# Variants of a nanobody against dissimilatory sulfite reductase subunit gamma

The nanobody covers a largely helical surface of the gamma subunit of bacterial dissimilatory-type sulfite reductase. One helix presents aromatic side chains around a glutamate, a loop follows, and a second helix runs from charged residues into an alanine and a glycine. All structures and binding outcomes described here come from computation, and none has been measured.

Target sequence: MNGFHESQERTGDGRQTTRVVAGKEIVFDDEGFLWRPEDWTEEVGRALASESGMEVLDDARWSVIRFLREYYAYHGRAPMNRDLKAGLGMSLMDLEALFPGGIRKGARRIAGLPNPRSCT

Starting nanobody: AVQLQASGGGFVQPGGSLRLSCAASGFDNRPYLMGWFRQAPGKEREFVSSIFVVFGTTNYADSVKGRFTISRDNSKNTVYLQMNSLRAEDTATYYCAKIRFDSFSGPYYYWGQGTQVTVSS

The predicted pose of the binder on its target:
Amino acid sequence: MNGFHESQERTGDGRQTTRVVAGKEIVFDDEGFLWRPEDWTEEVGRALASESGMEVLDDARWSVIRFLREYYAYHGRAPMNRDLKAGLGMSLMDLEALFPGGIRKGARRIAGLPNPRSCT
Amino acid sequence: AVQLQASGGGFVQPGGSLRLSCAASGFDNRPYLMGWFRQAPGKEREFVSSIFVVFGTTNYADSVKGRFTISRDNSKNTVYLQMNSLRAEDTATYYCAKIRFDSFSGPYYYWGQGTQVTVSS
């Protein structure tokens, strides 16, 4: 972990990593989620998607990503599948086909939202 | 109470255009999503388009992308659906809805009256 001297970041081995994504130093948790959602940009989102094998983010995938971010910015939580169906008209099968890893591990990570951590 | 009035339906030839309006009254100012849905005879009501009122992000069903545009006029509490390049399969009753998101019960819909769109040669 390089560059730590001005922040209160945790520096435990394997718990946080800093790497360059889209020309920016971005802090990630141990599961590859952004530590700070405010560091996200659409360029970061494209880069994260490319790392997951999505060479191009089409309109359908962008609709999901933008909905996730706007919902989160307003509600302080991620939407559930039925919220996505209501707002986007997409079934669970549609959503899973768009994102390897589904919504919780795929789309949410690419959208730069906090790790859902099912054990906490 | 929330009251929604959808209007602008009618008969149109294939390739034609229509503009639907959905005026809302009785709204509080809490965040919500406005949507358009449609129902053809013998079919389930299906999602057409939505707009996230606070940030203005729009969403479309695949079947209408590139042909339909949702927009809104905040000063009139009105949402519009511009429908271009209409096809026979767009024939349906069109409904607007206000959608609110509750943390425990999920989405809740307030439905307006429908307006008929018929695309026929």

Residues are numbered sequentially along each chain, not by an antibody scheme. Initially, the binder's CDR2 loop faces target Phe67, Glu70 and Tyr74, CDR3 reaches Tyr71, His75, Arg82, Asp83 and Ala86, and framework residue Phe47 covers target Gly87 to Gly89. Every swap is in the binder, and each variant is made from and compared with the incumbent, the best design so far.

## CDR3 beside target Ala86

Tyr109Asp is predicted to be damaging, and the starting design stays. The tyrosine rests against target Ala86, whereas the variant cannot be placed reliably on the target. A short, charged side chain is probably a poor substitute for a ring covering a methyl group.

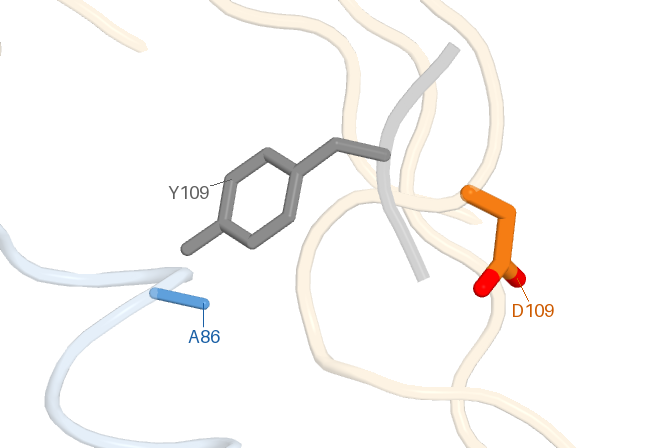
Tyr109Asp beside target Ala86, with the old side chain in gray, the new one in orange and target residues in blue. Throughout, dashed lines are the polar contacts of just the one model drawn; the description keeps to bonds found in a majority of the models.

Pro107Ala is predicted to be advantageous and is carried forward. The proline lies against target Arg82, Asp83 and Ala86. Alanine keeps the Arg82 contact and forms a backbone hydrogen bond to Asp83, although binder Phe104 loses its backbone bond to Arg82. Unlike proline, alanine has an amide hydrogen to donate, which may explain the gain.

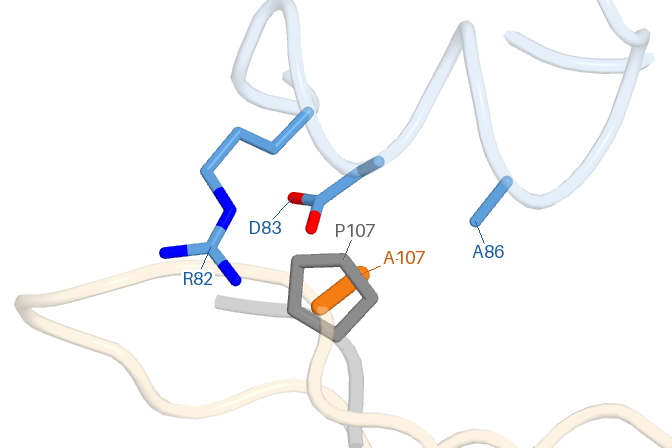
Pro107Ala with target Arg82, Asp83 and Ala86.

## CDR1 and CDR2 along the helices

Together, Phe52Met, Val54Ile and Asp102Lys are predicted to be severely damaging. In the incumbent, Phe52 sits against target Phe67 and Glu70, Val54 meets Tyr74, and Asp102 only grazes Arg77 and Met80. No dependable complex emerges for the variant. Loss of the ring at position 52 is a plausible cause, but the three effects cannot be separated.

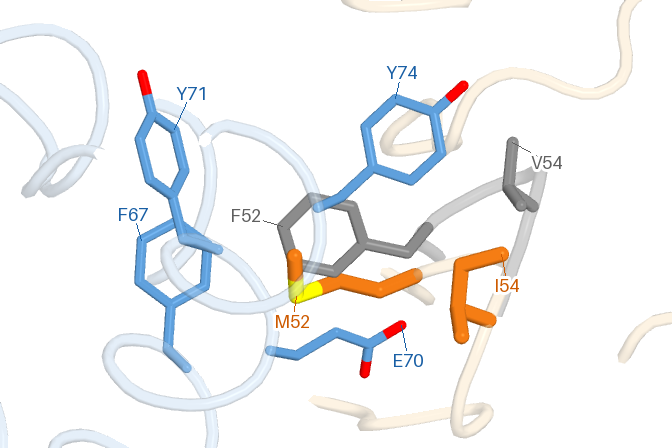
Phe52Met and Val54Ile with target Phe67, Glu70, Tyr71 and Tyr74.

The prediction for Leu33Tyr is strongly damaging. The incumbent's leucine makes only light contact with target Ala86 and Gly87, and with tyrosine the binding geometry becomes uncertain. Light contact need not mean spare room, and a larger ring may not fit so near the target backbone.

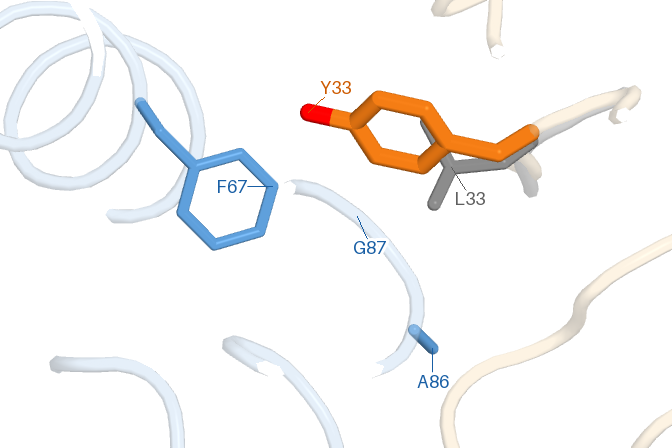
Leu33Tyr with target Phe67, Ala86 and Gly87.

Phe55Ser is predicted to be highly advantageous and joins Ala107 in the incumbent. The phenylalanine leans on target Tyr74, while serine hydrogen-bonds to Glu70 instead. Binder Val54 also loses its contact with Tyr74. A small residue able to pair with the carboxylate appears to be worth more here than the packing given up.

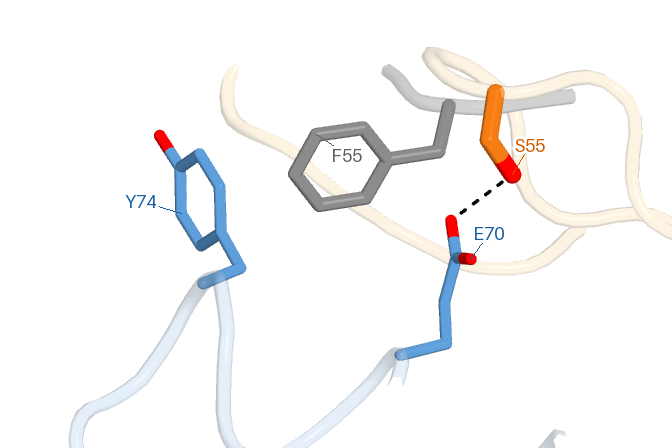
Phe55Ser with target Glu70 and Tyr74.

## CDR3 from target Arg77 to Ala86

The combination of Ser55Gly, Ser103Arg and Ala107Pro is predicted to be tolerated, with essentially no change, so the incumbent stands. Gly55 keeps a hydrogen bond to target Glu70 through its backbone. Ser103 only brushes target Arg77 and Met80, while Arg103 lies against Arg77, bringing like charges together. Pro107 touches Arg82 and Ala86 but gives up the backbone bonds that alanine now makes to Arg82 and Asp83.

Elsewhere, binder Gly56 gains a backbone bond to Glu70, Phe52 and Thr57 gain contacts with target Tyr71 and Arg66 respectively, and Ser50 loses its packing against Gly87. Gains in CDR2 may offset costs in CDR3.

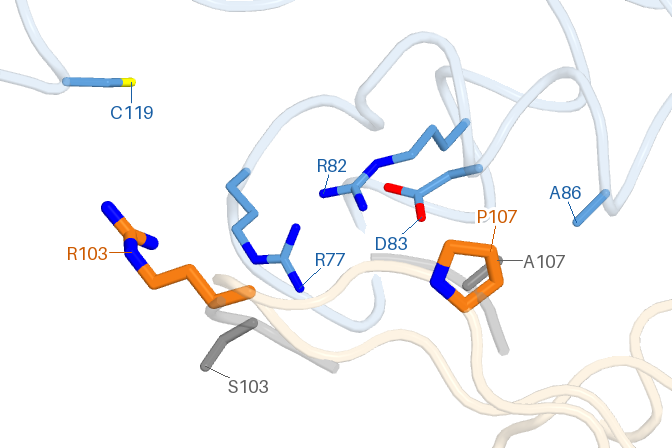
Ala107Pro and Ser103Arg with target Arg77, Arg82, Asp83 and Ala86.

Ser105Trp is predicted to be neutral and is not retained. Both residues bond to target Arg82 through the backbone, which may be why side-chain size matters little. Target Tyr74 gains a contact with binder Val54 and a backbone bond from Ser55, without evident benefit.

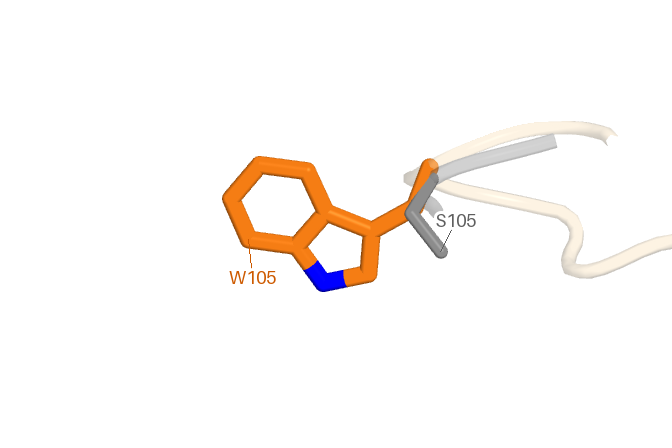
Ser105Trp, with no target residue close enough to be drawn.

For Tyr109Trp, the predicted effect is severely damaging. The tyrosine lies on target Ala86, and the variant has no well-defined binding mode. Since aspartate also does poorly here, the site seems to suit a ring of about tyrosine's size, with the bulkier indole perhaps crowding the helix.

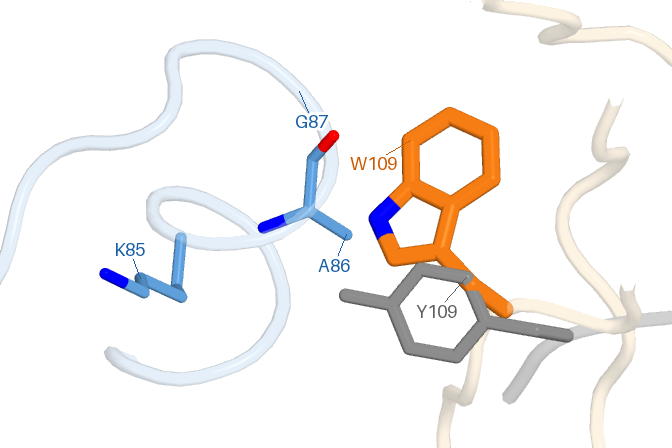
Tyr109Trp overlaid on the incumbent's pose, with target Lys85, Ala86 and Gly87.

## The surface spanning both helices

Leu33Lys is predicted to be very damaging. The leucine now rests against target Gly87, while the lysine variant finds no reliable placement. Burying a charge here is probably costly. Taken with the tyrosine result, this suggests a preference for a medium-sized, nonpolar side chain.

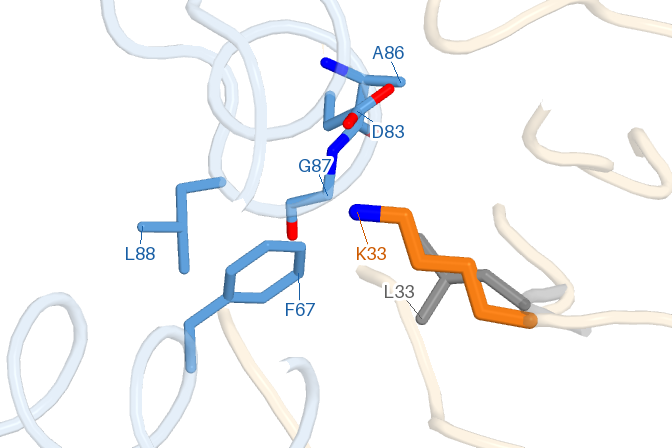
Leu33Lys overlaid on the incumbent's pose, with target Phe67, Asp83, Ala86, Gly87 and Leu88.

A strongly damaging effect is predicted for Phe52Lys. Phenylalanine contacts target Phe67 and Glu70, and the variant's complex is too uncertain to interpret. Lysine could in principle pair with the glutamate, but that possibility apparently does not make up for the lost aromatic packing.

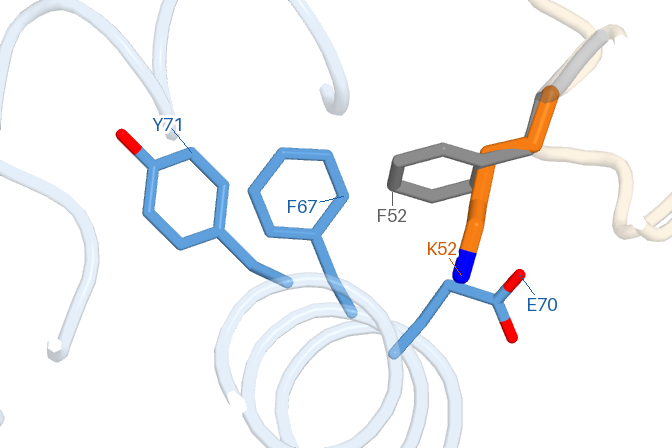
Phe52Lys overlaid on the incumbent's pose, with target Phe67, Glu70 and Tyr71.

Pro31Thr, Asn59Glu and Ala107Gly are jointly predicted to be severely damaging. In the incumbent, Pro31 touches target Tyr74, Asn59 touches Leu88, and Ala107 sits against Asp83 with backbone bonds to Arg82 and Asp83. The variant yields no trustworthy arrangement. Looser loops or a new charge beside Leu88 could each contribute, but no single swap can be blamed.

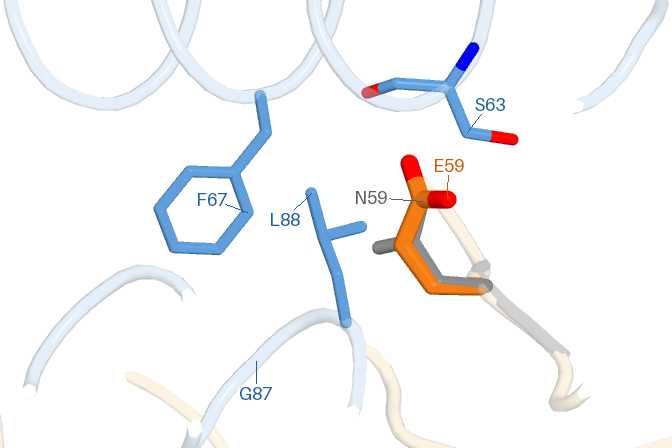
Asn59Glu overlaid on the incumbent's pose, with target Ser63, Phe67, Gly87 and Leu88.

Combining Ile99Ser, Ser105Glu and Ala107Asp is predicted to be highly damaging. Ile99 covers target Ala86, Ser105 bonds to Arg82, and Ala107 bonds to Arg82 and Asp83. The new residues' contacts cannot be assigned with confidence. Serine removes nonpolar surface, and the added carboxylates may be repelled by Asp83 despite the neighboring arginine, though neither explanation is tested alone.

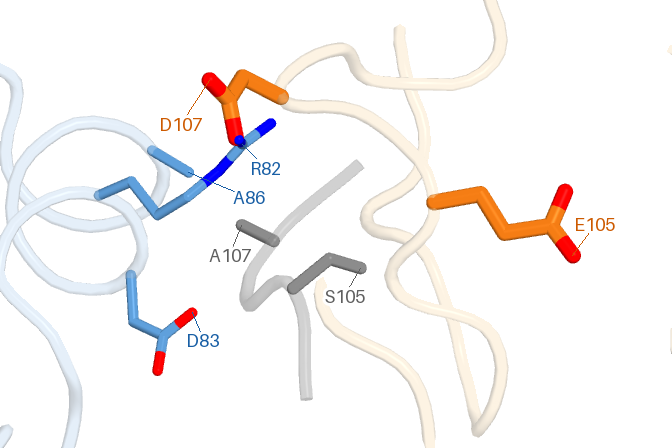
Ala107Asp and Ser105Glu overlaid on the incumbent's pose, with target Arg82, Asp83 and Ala86.

Phe52Tyr is predicted to be strongly damaging. It adds only a hydroxyl to the ring that meets target Phe67 and Glu70, yet no convincing complex remains. The ring may be too closely enclosed to accommodate a polar group.

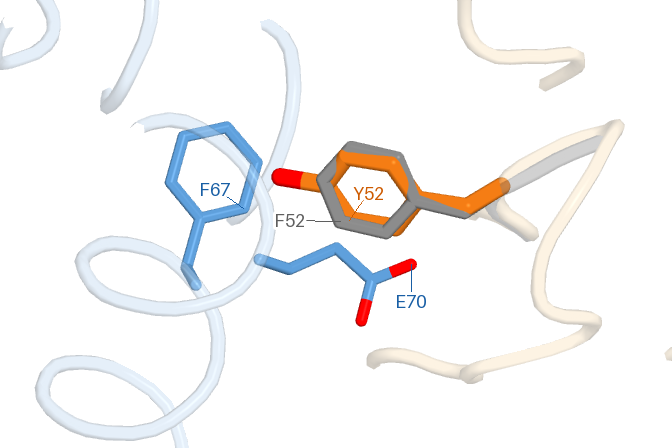
Phe52Tyr overlaid on the incumbent's pose, with target Phe67 and Glu70.

## Around target His75 and the adjoining loop

As a set, Ser55Glu, Phe101Tyr and Ser105Asn are predicted to be very damaging. The incumbent's Ser55 bonds to target Glu70, Phe101 nestles among Tyr71, His75 and Asp83, and the Ser105 backbone bonds to Arg82. How the variant would sit is unclear. Repulsion between Glu55 and target Glu70, or a crowded hydroxyl at position 101, seems a likelier cause than the swap at 105, where even tryptophan is tolerated.

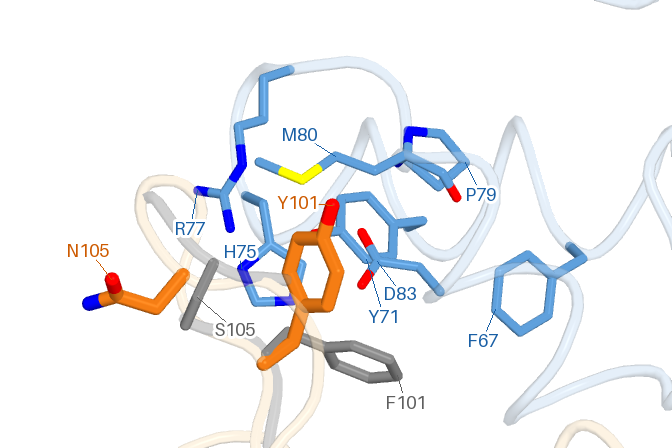
Phe101Tyr and Ser105Asn overlaid on the incumbent's pose, with target residues including Tyr71, His75, Arg77 and Asp83.

Ser103Gln is predicted to be tolerated, with no clear gain, and is not kept. Serine skims target Arg77 and Met80, whereas the longer glutamine lies against Arg77. Extra contact with this flexible side chain seems to add little.

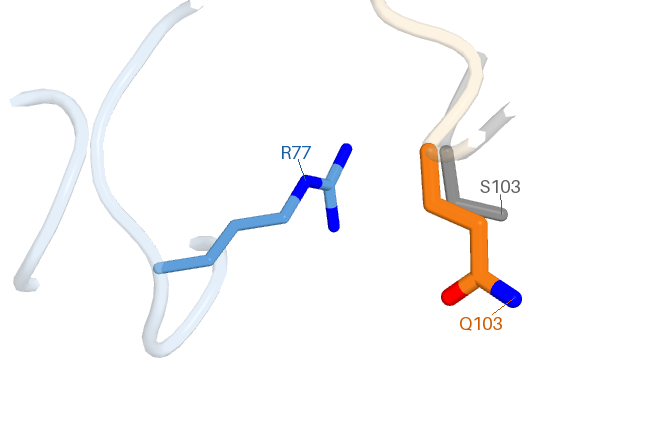
Ser103Gln with target Arg77.

Tyr32Asp, Ser55Gly and Phe104Ser together are predicted to be advantageous, and the variant becomes the incumbent. Tyr32 has no persistent target contact, but Asp32 hydrogen-bonds to His75. Gly55 maintains the link to target Glu70 through its backbone, and position 104 only grazes Met80 before and after. Binder Phe47 gains contact with target Ala86, and Val54 regains Tyr74. The bond to His75 is an appealing explanation, but no variant isolates it.

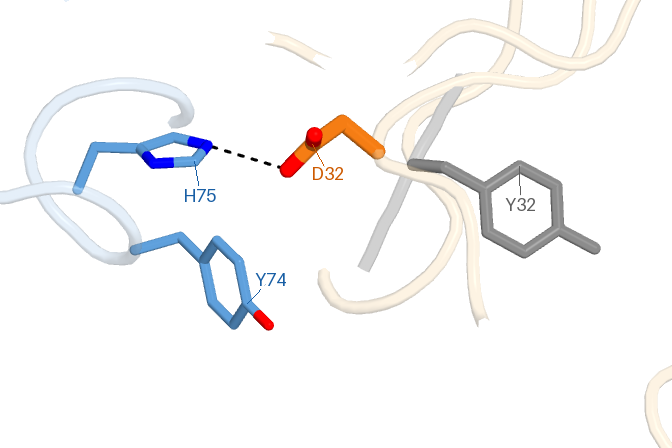
Tyr32Asp with target Tyr74 and His75.

## The whole interface

This incumbent is the best design overall, and its predicted binding is far better than that of the start. It carries Tyr32Asp, Phe55Gly, Phe104Ser and Pro107Ala, and its interface is modelled with confidence.

Final nanobody: AVQLQASGGGFVQPGGSLRLSCAASGFDNRPDLMGWFRQAPGKEREFVSSIFVVGGTTNYADSVKGRFTISRDNSKNTVYLQMNSLRAEDTATYYCAKIRFDSSSGAYYYWGQGTQVTVSS

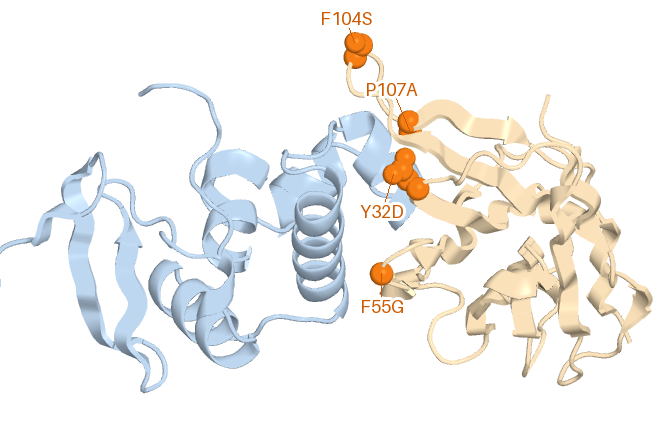
The final complex, with the target in pale blue, the binder in pale orange and side chains that differ from the start as orange spheres.

The predictions favor a closely fitted, largely nonpolar core. Single swaps support phenylalanine at binder position 52 against target Phe67 and Glu70, leucine at 33 near Gly87, and tyrosine at 109 over Ala86. Binder Phe47, Ile99 and Phe101 extend this packing, although none is varied alone.

Around the core, the predictions favor small residues that permit hydrogen bonds: serine or glycine at binder position 55 for target Glu70, alanine at 107 for Asp83 and, more tentatively, aspartate at 32 for His75. Positions 103 and 105 can take larger side chains without predicted benefit. The swaps to avoid are those adding charge or bulk at 33, 52 and 109, even a single hydroxyl at 52, and probably those placing an acidic residue opposite target Glu70 or Asp83.